Scientist: The target is the bacterial small ribosomal subunit protein bS6: MAKVSAKYEVMVVFSLKNGEEPMKALVEKFKERIERHAEAVEVNEDWGKRKLAYPIEDETEGYYVIYTFQSQPEYPAELSRRLNITDGVLRSLVTVVE

The starting binder is: MSEEEEKEIIEMAEEIVEKVVKGLLSEKEKRAISESLTRLLQEVIKDYPEASEVKSALYNALIAL

Colleague: All structures and binding outcomes here are predictions from modeled interfaces, not measurements.

Scientist: What does p.Leu41Val/p.Ala64Val do to the binder?

Colleague: It ranks worse. In the starting design, Leu41 on helix 2 rests against the target's Thr95, and the backbone of Ala64 on helix 3 hydrogen-bonds to the target's Tyr54. The variant cannot be placed reliably on the target, so its contacts are unknown, and neither substitution can be singled out.

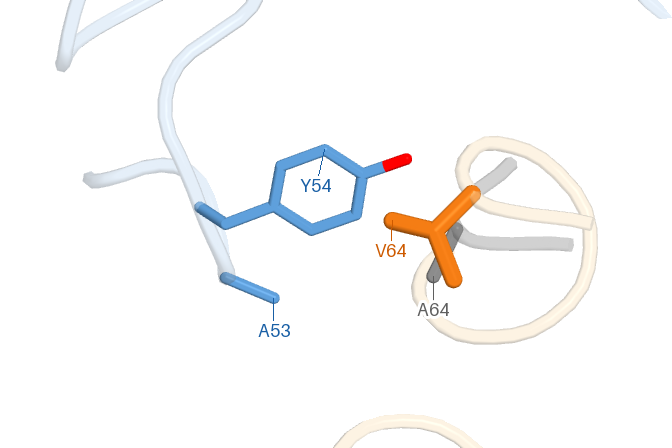
The binder's p.Ala64Val near target Ala53 and Tyr54, with the old side chain gray, the new one orange and target residues blue. Here and below, any dashes link polar atoms that lie close in one sampled model; the text counts only contacts that most of the models share.

Scientist: How about p.Ile45His/p.Lys46Tyr, in helix 2?

Colleague: That is a predicted loss, again with no dependable model of the complex. Ile45 originally lies against the target's Thr95 and Val97, and Lys46 against its Glu98. A polar histidine may suit that partly nonpolar patch less well, though the tyrosine could also be responsible.

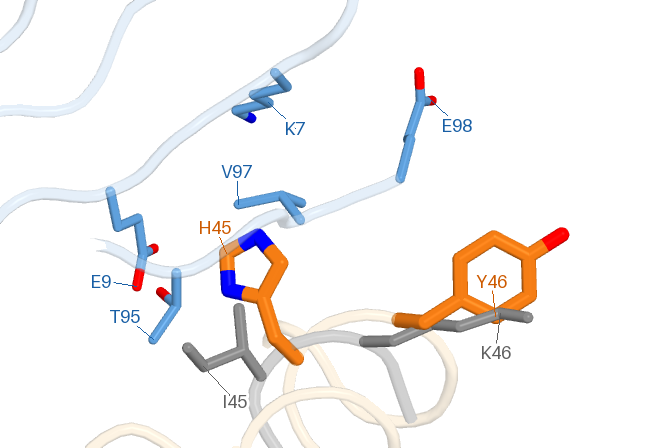
The binder's p.Ile45His/p.Lys46Tyr near target Glu9, Thr95, Val97 and Glu98.

Scientist: And p.Ser52Asp/p.Ile63Phe, in helix 3?

Colleague: Predicted binding is improved, and this becomes the baseline. Ser52 has no consistent partner, whereas Asp52 touches the target's Trp47. Ile63 meets the target's Tyr64 and Arg91; the larger Phe63 spreads over Met11, Val13, Arg91, Ser92 and Leu93, with backbone hydrogen bonds to Tyr54 and Arg91. Either substitution could supply the gain.

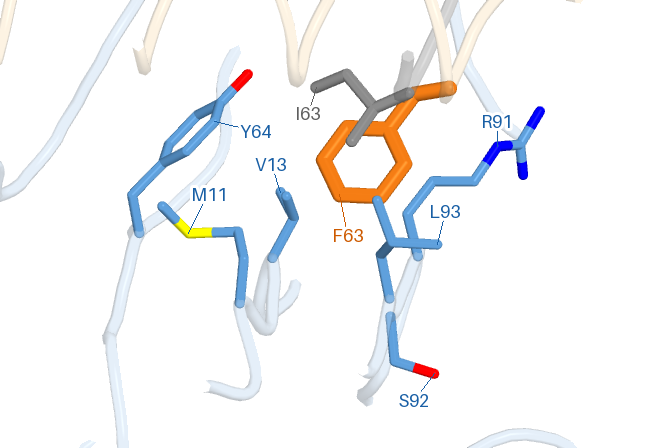
The binder's p.Ile63Phe among target Met11, Val13, Tyr64, Arg91, Ser92 and Leu93.

Scientist: What comes of p.Asn60His, on the same helix?

Colleague: The variant is predicted to bind more weakly. Asn60 hydrogen-bonds to the target's Tyr64. Histidine keeps that bond and adds packing against the target's Ala53 and Tyr64, so the contacts do not explain the loss.

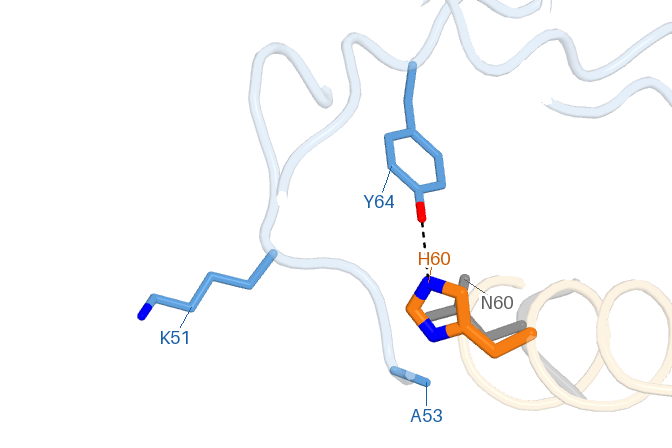
The binder's p.Asn60His beside target Lys51, Ala53 and Tyr64.

Scientist: Suppose two lysines reverse their charge, with p.Lys46Glu/p.Lys55Glu?

Colleague: It ranks far worse, and its position on the target is uncertain. Lys46 only grazes the target's Val97, but Lys55 on helix 3 forms a salt bridge with the target's Glu9 and leans on its Trp47. Putting an acid opposite Glu9 plausibly turns attraction into repulsion, although the two substitutions are not separated.

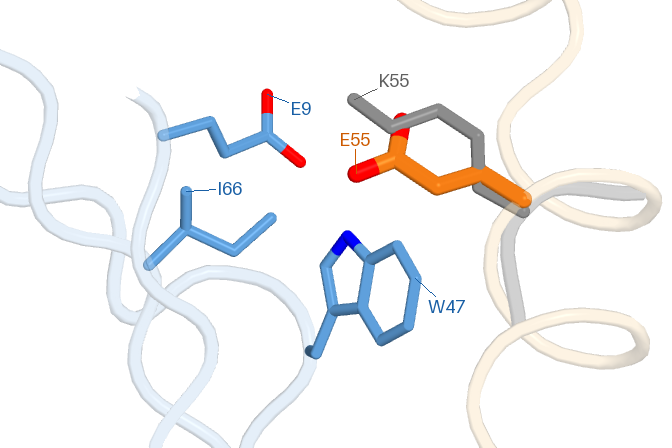
The binder's p.Lys55Glu, overlaid on the baseline complex, near target Glu9, Trp47 and Ile66.

Scientist: What about p.Ser56Leu, in helix 3?

Colleague: It gives a predicted gain and is carried forward. Serine touches the target's Trp47 and hydrogen-bonds to its Arg50. Leucine gives up that bond but nestles against Trp47, Arg50 and Tyr64. Covering those aromatic rings and the arginine's hydrocarbon stem seems worth more than the polar contact.

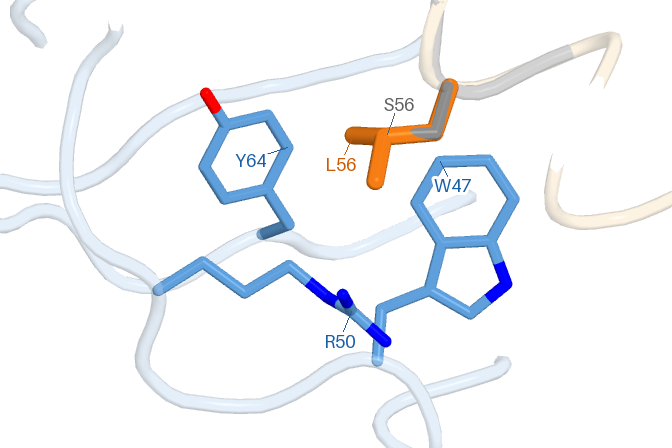
The binder's p.Ser56Leu beside target Trp47, Arg50 and Tyr64.

Scientist: How does p.Ile45Arg/p.Ala64Ile compare?

Colleague: Predicted binding is sharply reduced. Arg45 trades isoleucine's packing on the target's Thr95 and Val97 for a salt bridge with Glu9 and hydrogen bonds to Thr95 and the Val96 backbone. Meanwhile, the binder's Lys55 loses its own bridge to Glu9, suggesting competition, and its Val21 and Gln42 lose their respective contacts with target Tyr54 and Thr95. Ile64 meets Tyr54 as alanine does, but may still contribute to the loss.

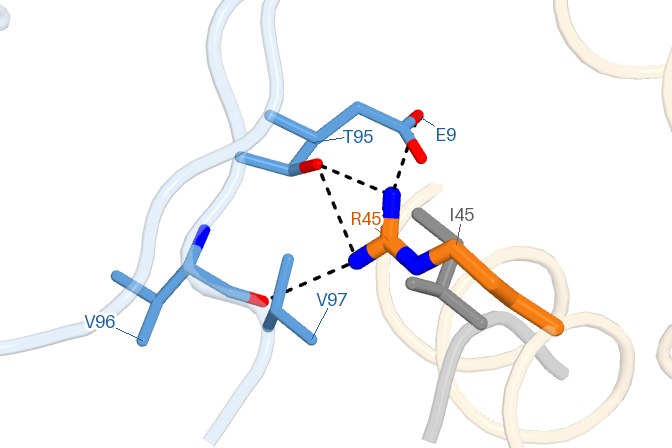
The binder's p.Ile45Arg near target Glu9, Thr95, Val96 and Val97.

Scientist: What happens with p.Val20Ala/p.Tyr48His, in helix 1 and a loop?

Colleague: This ranks better and becomes the baseline. Neither position makes a lasting contact with the target, before or after, but the binder's Val17 now reaches the target's Tyr54. A subtle shift in how the helices sit is possible, though the contacts offer no direct explanation.

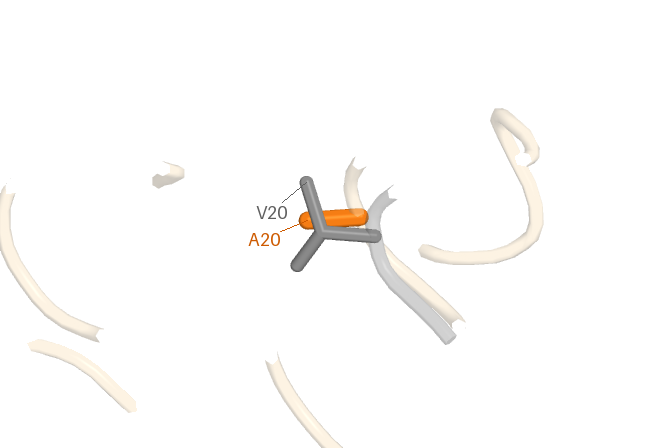
The binder's p.Val20Ala, with no target residue close enough to be drawn.

Scientist: Then p.Val17Ile, in helix 1?

Colleague: Predicted binding is essentially unchanged, so valine stays. Isoleucine keeps the contact with the target's Tyr54 and also reaches Ala53. That loop appears to accept either branched hydrophobic residue without rewarding the extra carbon.

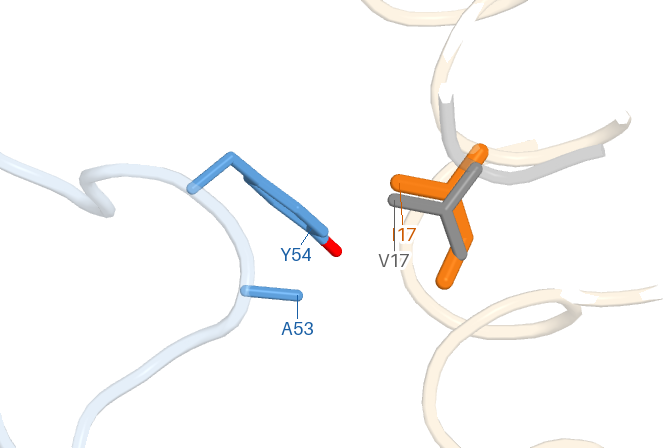
The binder's p.Val17Ile beside target Ala53 and Tyr54.

Scientist: Where does p.Asp52Ser/p.Tyr59Arg land?

Colleague: It is a large predicted loss, with no trustworthy arrangement of the complex. In the baseline, Asp52 touches the target's Trp47, while Tyr59 on helix 3 covers the target's Met11, Trp47 and Leu93 and hydrogen-bonds to Glu9. A charged, flexible arginine is probably a poor replacement for a ring on that hydrophobic surface, but the return to serine may matter too.

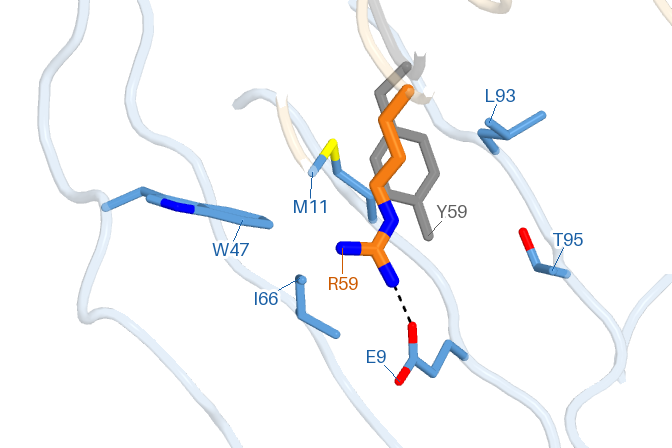
The binder's p.Tyr59Arg among target Glu9, Met11, Trp47 and Leu93.

Scientist: And p.Asp52Gln/p.Leu56Val?

Colleague: Predicted binding is reduced. Gln52 touches the target's Trp47 just as aspartate does. Val56 retains the target's Trp47 and Arg50 but falls short of Tyr64, which may be the cost. Elsewhere, the binder's Glu53 gains a salt bridge with target Arg50, and its Phe63 loses the backbone bond to target Arg91.

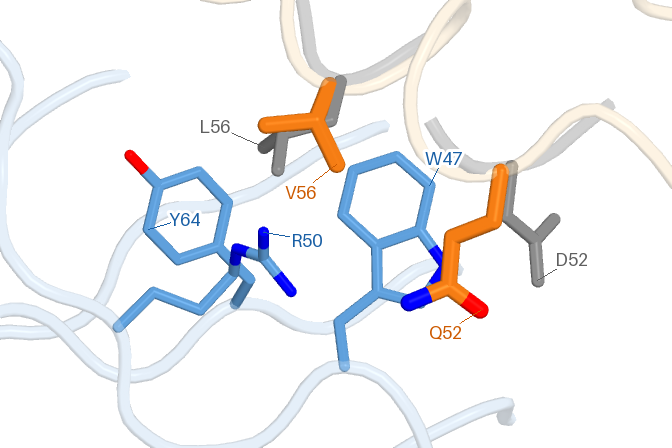
The binder's p.Asp52Gln/p.Leu56Val near target Trp47, Arg50 and Tyr64.

Scientist: What is the result of p.Asp52Asn/p.Phe63Ile?

Colleague: It is predicted to bind more tightly, making it the baseline. Both positions actually touch less: Asn52 only brushes the target's Trp47, and Ile63 keeps Met11, Arg91 and the backbone bond to Tyr54 while releasing Val13, Ser92 and Leu93. However, the binder's Leu41 gains packing on target Thr95 as its Ile45 loses it, its Gln42 bonds to the target's Val96 backbone, and its Glu53 pairs with target Arg50. The binder may be settling differently overall.

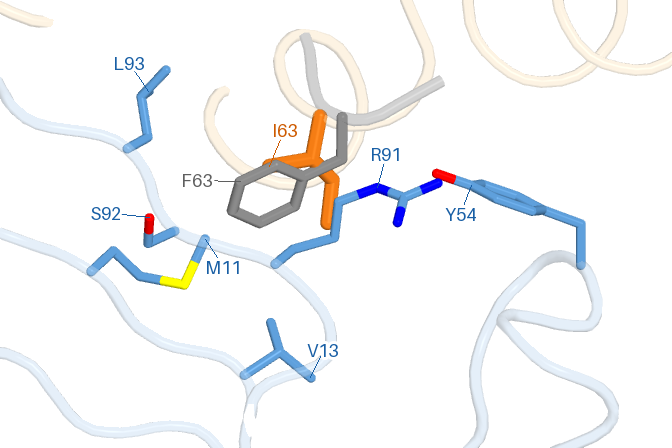
The binder's p.Phe63Ile near target Met11, Val13, Tyr54, Arg91 and Leu93.

Scientist: How does p.Ile45Lys/p.Asn60His fare?

Colleague: It ranks much worse. Lys45 replaces packing against the target's Glu9 and Val97 with a salt bridge to Glu9 and a hydrogen bond to Thr95. His60 keeps asparagine's contacts with target Tyr64 and adds Ala53. The binder's Leu41 and Gln42 both come off target Thr95, and its Ile63 leaves target Met11.

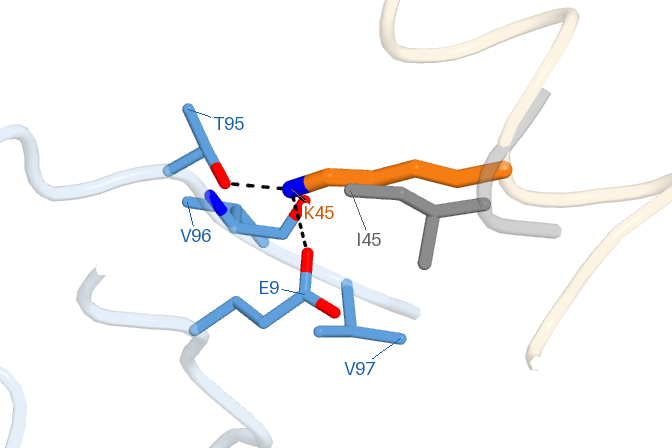
The binder's p.Ile45Lys near target Glu9, Thr95, Val96 and Val97.

Scientist: What about p.Ile45Lys alone?

Colleague: By itself it causes a large predicted loss. Lysine bridges to the target's Glu9, bonds to Thr95 and the Val96 backbone, and still touches Val97. The binder also gains contacts from Ala51 and Asn52 to target Trp47, and from Tyr59 to target Thr95. Yet Leu41 and Gln42 again lose their packing on Thr95. The new polar bonds probably cannot repay the cost of burying a charge and unsettling helix 2.

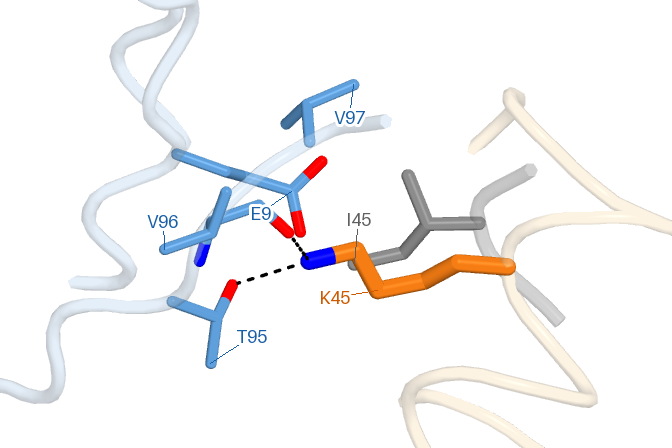
The binder's lone p.Ile45Lys substitution beside target Glu9, Thr95, Val96 and Val97.

Scientist: And p.Glu18Ser/p.Ile63Phe?

Colleague: The variant is predicted to bind far more weakly. Position 18, in helix 1, has no regular target partner with either residue. Phe63 regains the target's Val13, Ser92 and Leu93, and Ile45 returns to target Thr95. In exchange, the binder's Leu41 leaves Thr95, its Gln42 loses the bond to target Val96, and its Tyr59 slips off target Trp47.

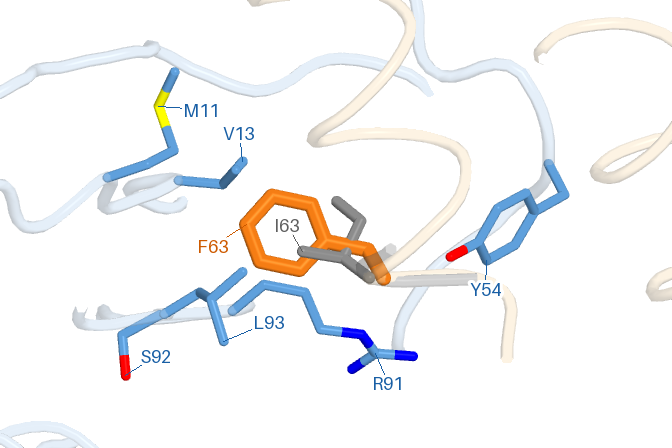
The binder's p.Ile63Phe near target Met11, Val13, Tyr54, Arg91 and Leu93.

Scientist: What does p.Ile63Phe do on its own?

Colleague: It too ranks far worse. The ring again touches more of the target than isoleucine, and the backbone bond to target Arg91 returns, but the binder's Leu41 loses target Thr95 and its Asn60 stops packing against target Tyr64. The bulk may disturb the fit elsewhere. The earlier gain with phenylalanine could therefore have come from the accompanying Asp52, or depended on that earlier sequence.

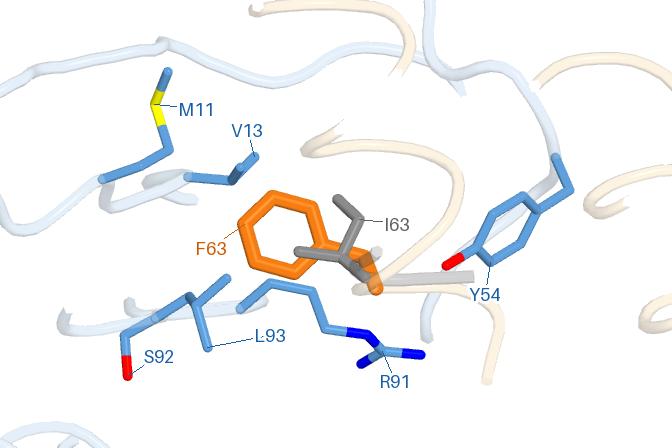
The binder's lone p.Ile63Phe substitution among target Met11, Val13, Tyr54, Arg91, Ser92 and Leu93.

Scientist: How about p.Val17Tyr/p.Val21Ala, in helix 1?

Colleague: Predicted binding drops steeply. Both positions still touch the target's Tyr54, and Tyr17 adds Ala53. But the binder's Ala64 loses its packing on Tyr54, and its Ile63 switches its backbone bond from Tyr54 to target Arg91. Replacing two valines with one large and one small residue may spoil the cradle around Tyr54.

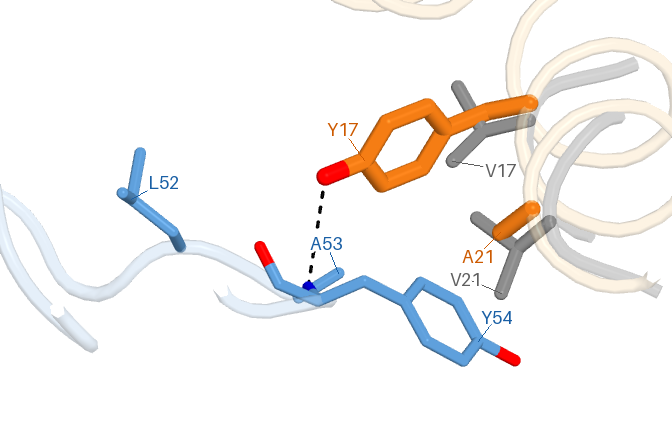
The binder's p.Val17Tyr/p.Val21Ala beside target Leu52, Ala53 and Tyr54.

Scientist: What does p.Leu56Phe bring?

Colleague: A predicted gain, and it is kept. Phenylalanine has the same target partners as leucine: Trp47, Arg50 and Tyr64. Its broad, flat ring plausibly covers them more fully, and aromatic faces can interact favorably with arginine's charged group.

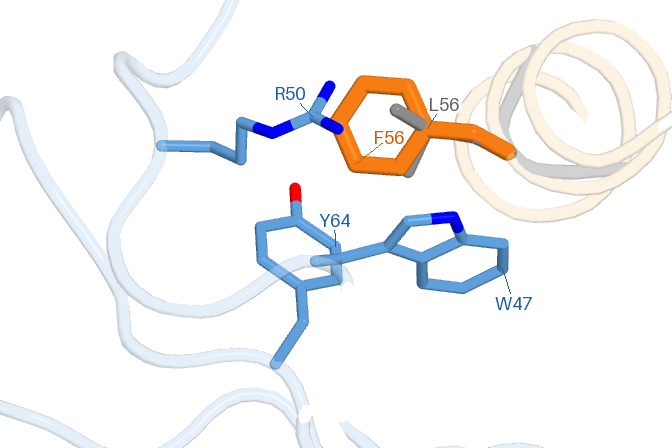
The binder's p.Leu56Phe beside target Trp47, Arg50 and Tyr64.

Scientist: Which design is best overall?

Colleague: That one, which ranks far better than the start and has a confidently modeled interface. It carries p.Val20Ala/p.Tyr48His/p.Ser52Asn/p.Ser56Phe, with position 63 back at isoleucine. Its sequence is: MSEEEEKEIIEMAEEIVEKAVKGLLSEKEKRAISESLTRLLQEVIKDHPEANEVKFALYNALIAL

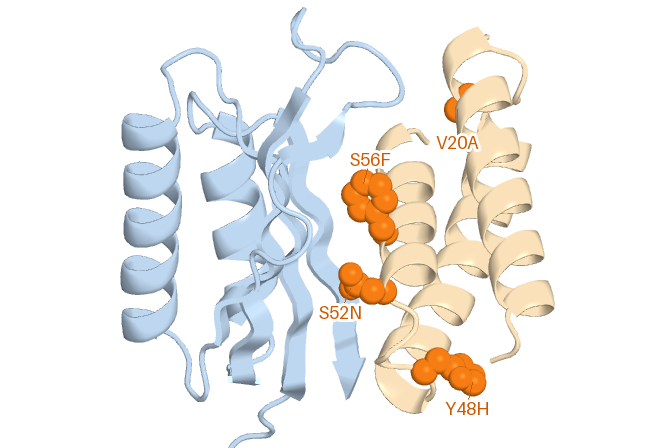
The whole final complex, with the target pale blue, the binder pale orange and side chains that differ from the start as orange spheres.

Scientist: So what does this target want from a binder?

Colleague: The predictions favor a hydrophobic center on helix 3. Binder position 56 does best with a large nonpolar side chain, especially phenylalanine, against target Trp47, Arg50 and Tyr64. Tyr59 covers target Met11, Trp47 and Leu93, with Leu62 and Ile63 extending the patch. Around it, the binder's Lys55 and Glu53 pair with target Glu9 and Arg50 respectively, while its Asn52 and Asn60 hydrogen-bond to target Trp47 and Tyr64.

On helix 2, they favor the nonpolar Ile45 against target Val97, with Leu41 and Gln42 seated on target Thr95. On helix 1, valine or isoleucine at 17 and valine at 21 suit target Tyr54, which the binder's Ala64 also touches.

They argue against lysine at binder position 45, histidine at 60 and, in the later baseline, phenylalanine at 63, even though each adds contacts. Arginine at 45 or 59 and glutamate at 55 also look unfavorable, though that evidence comes only from paired substitutions.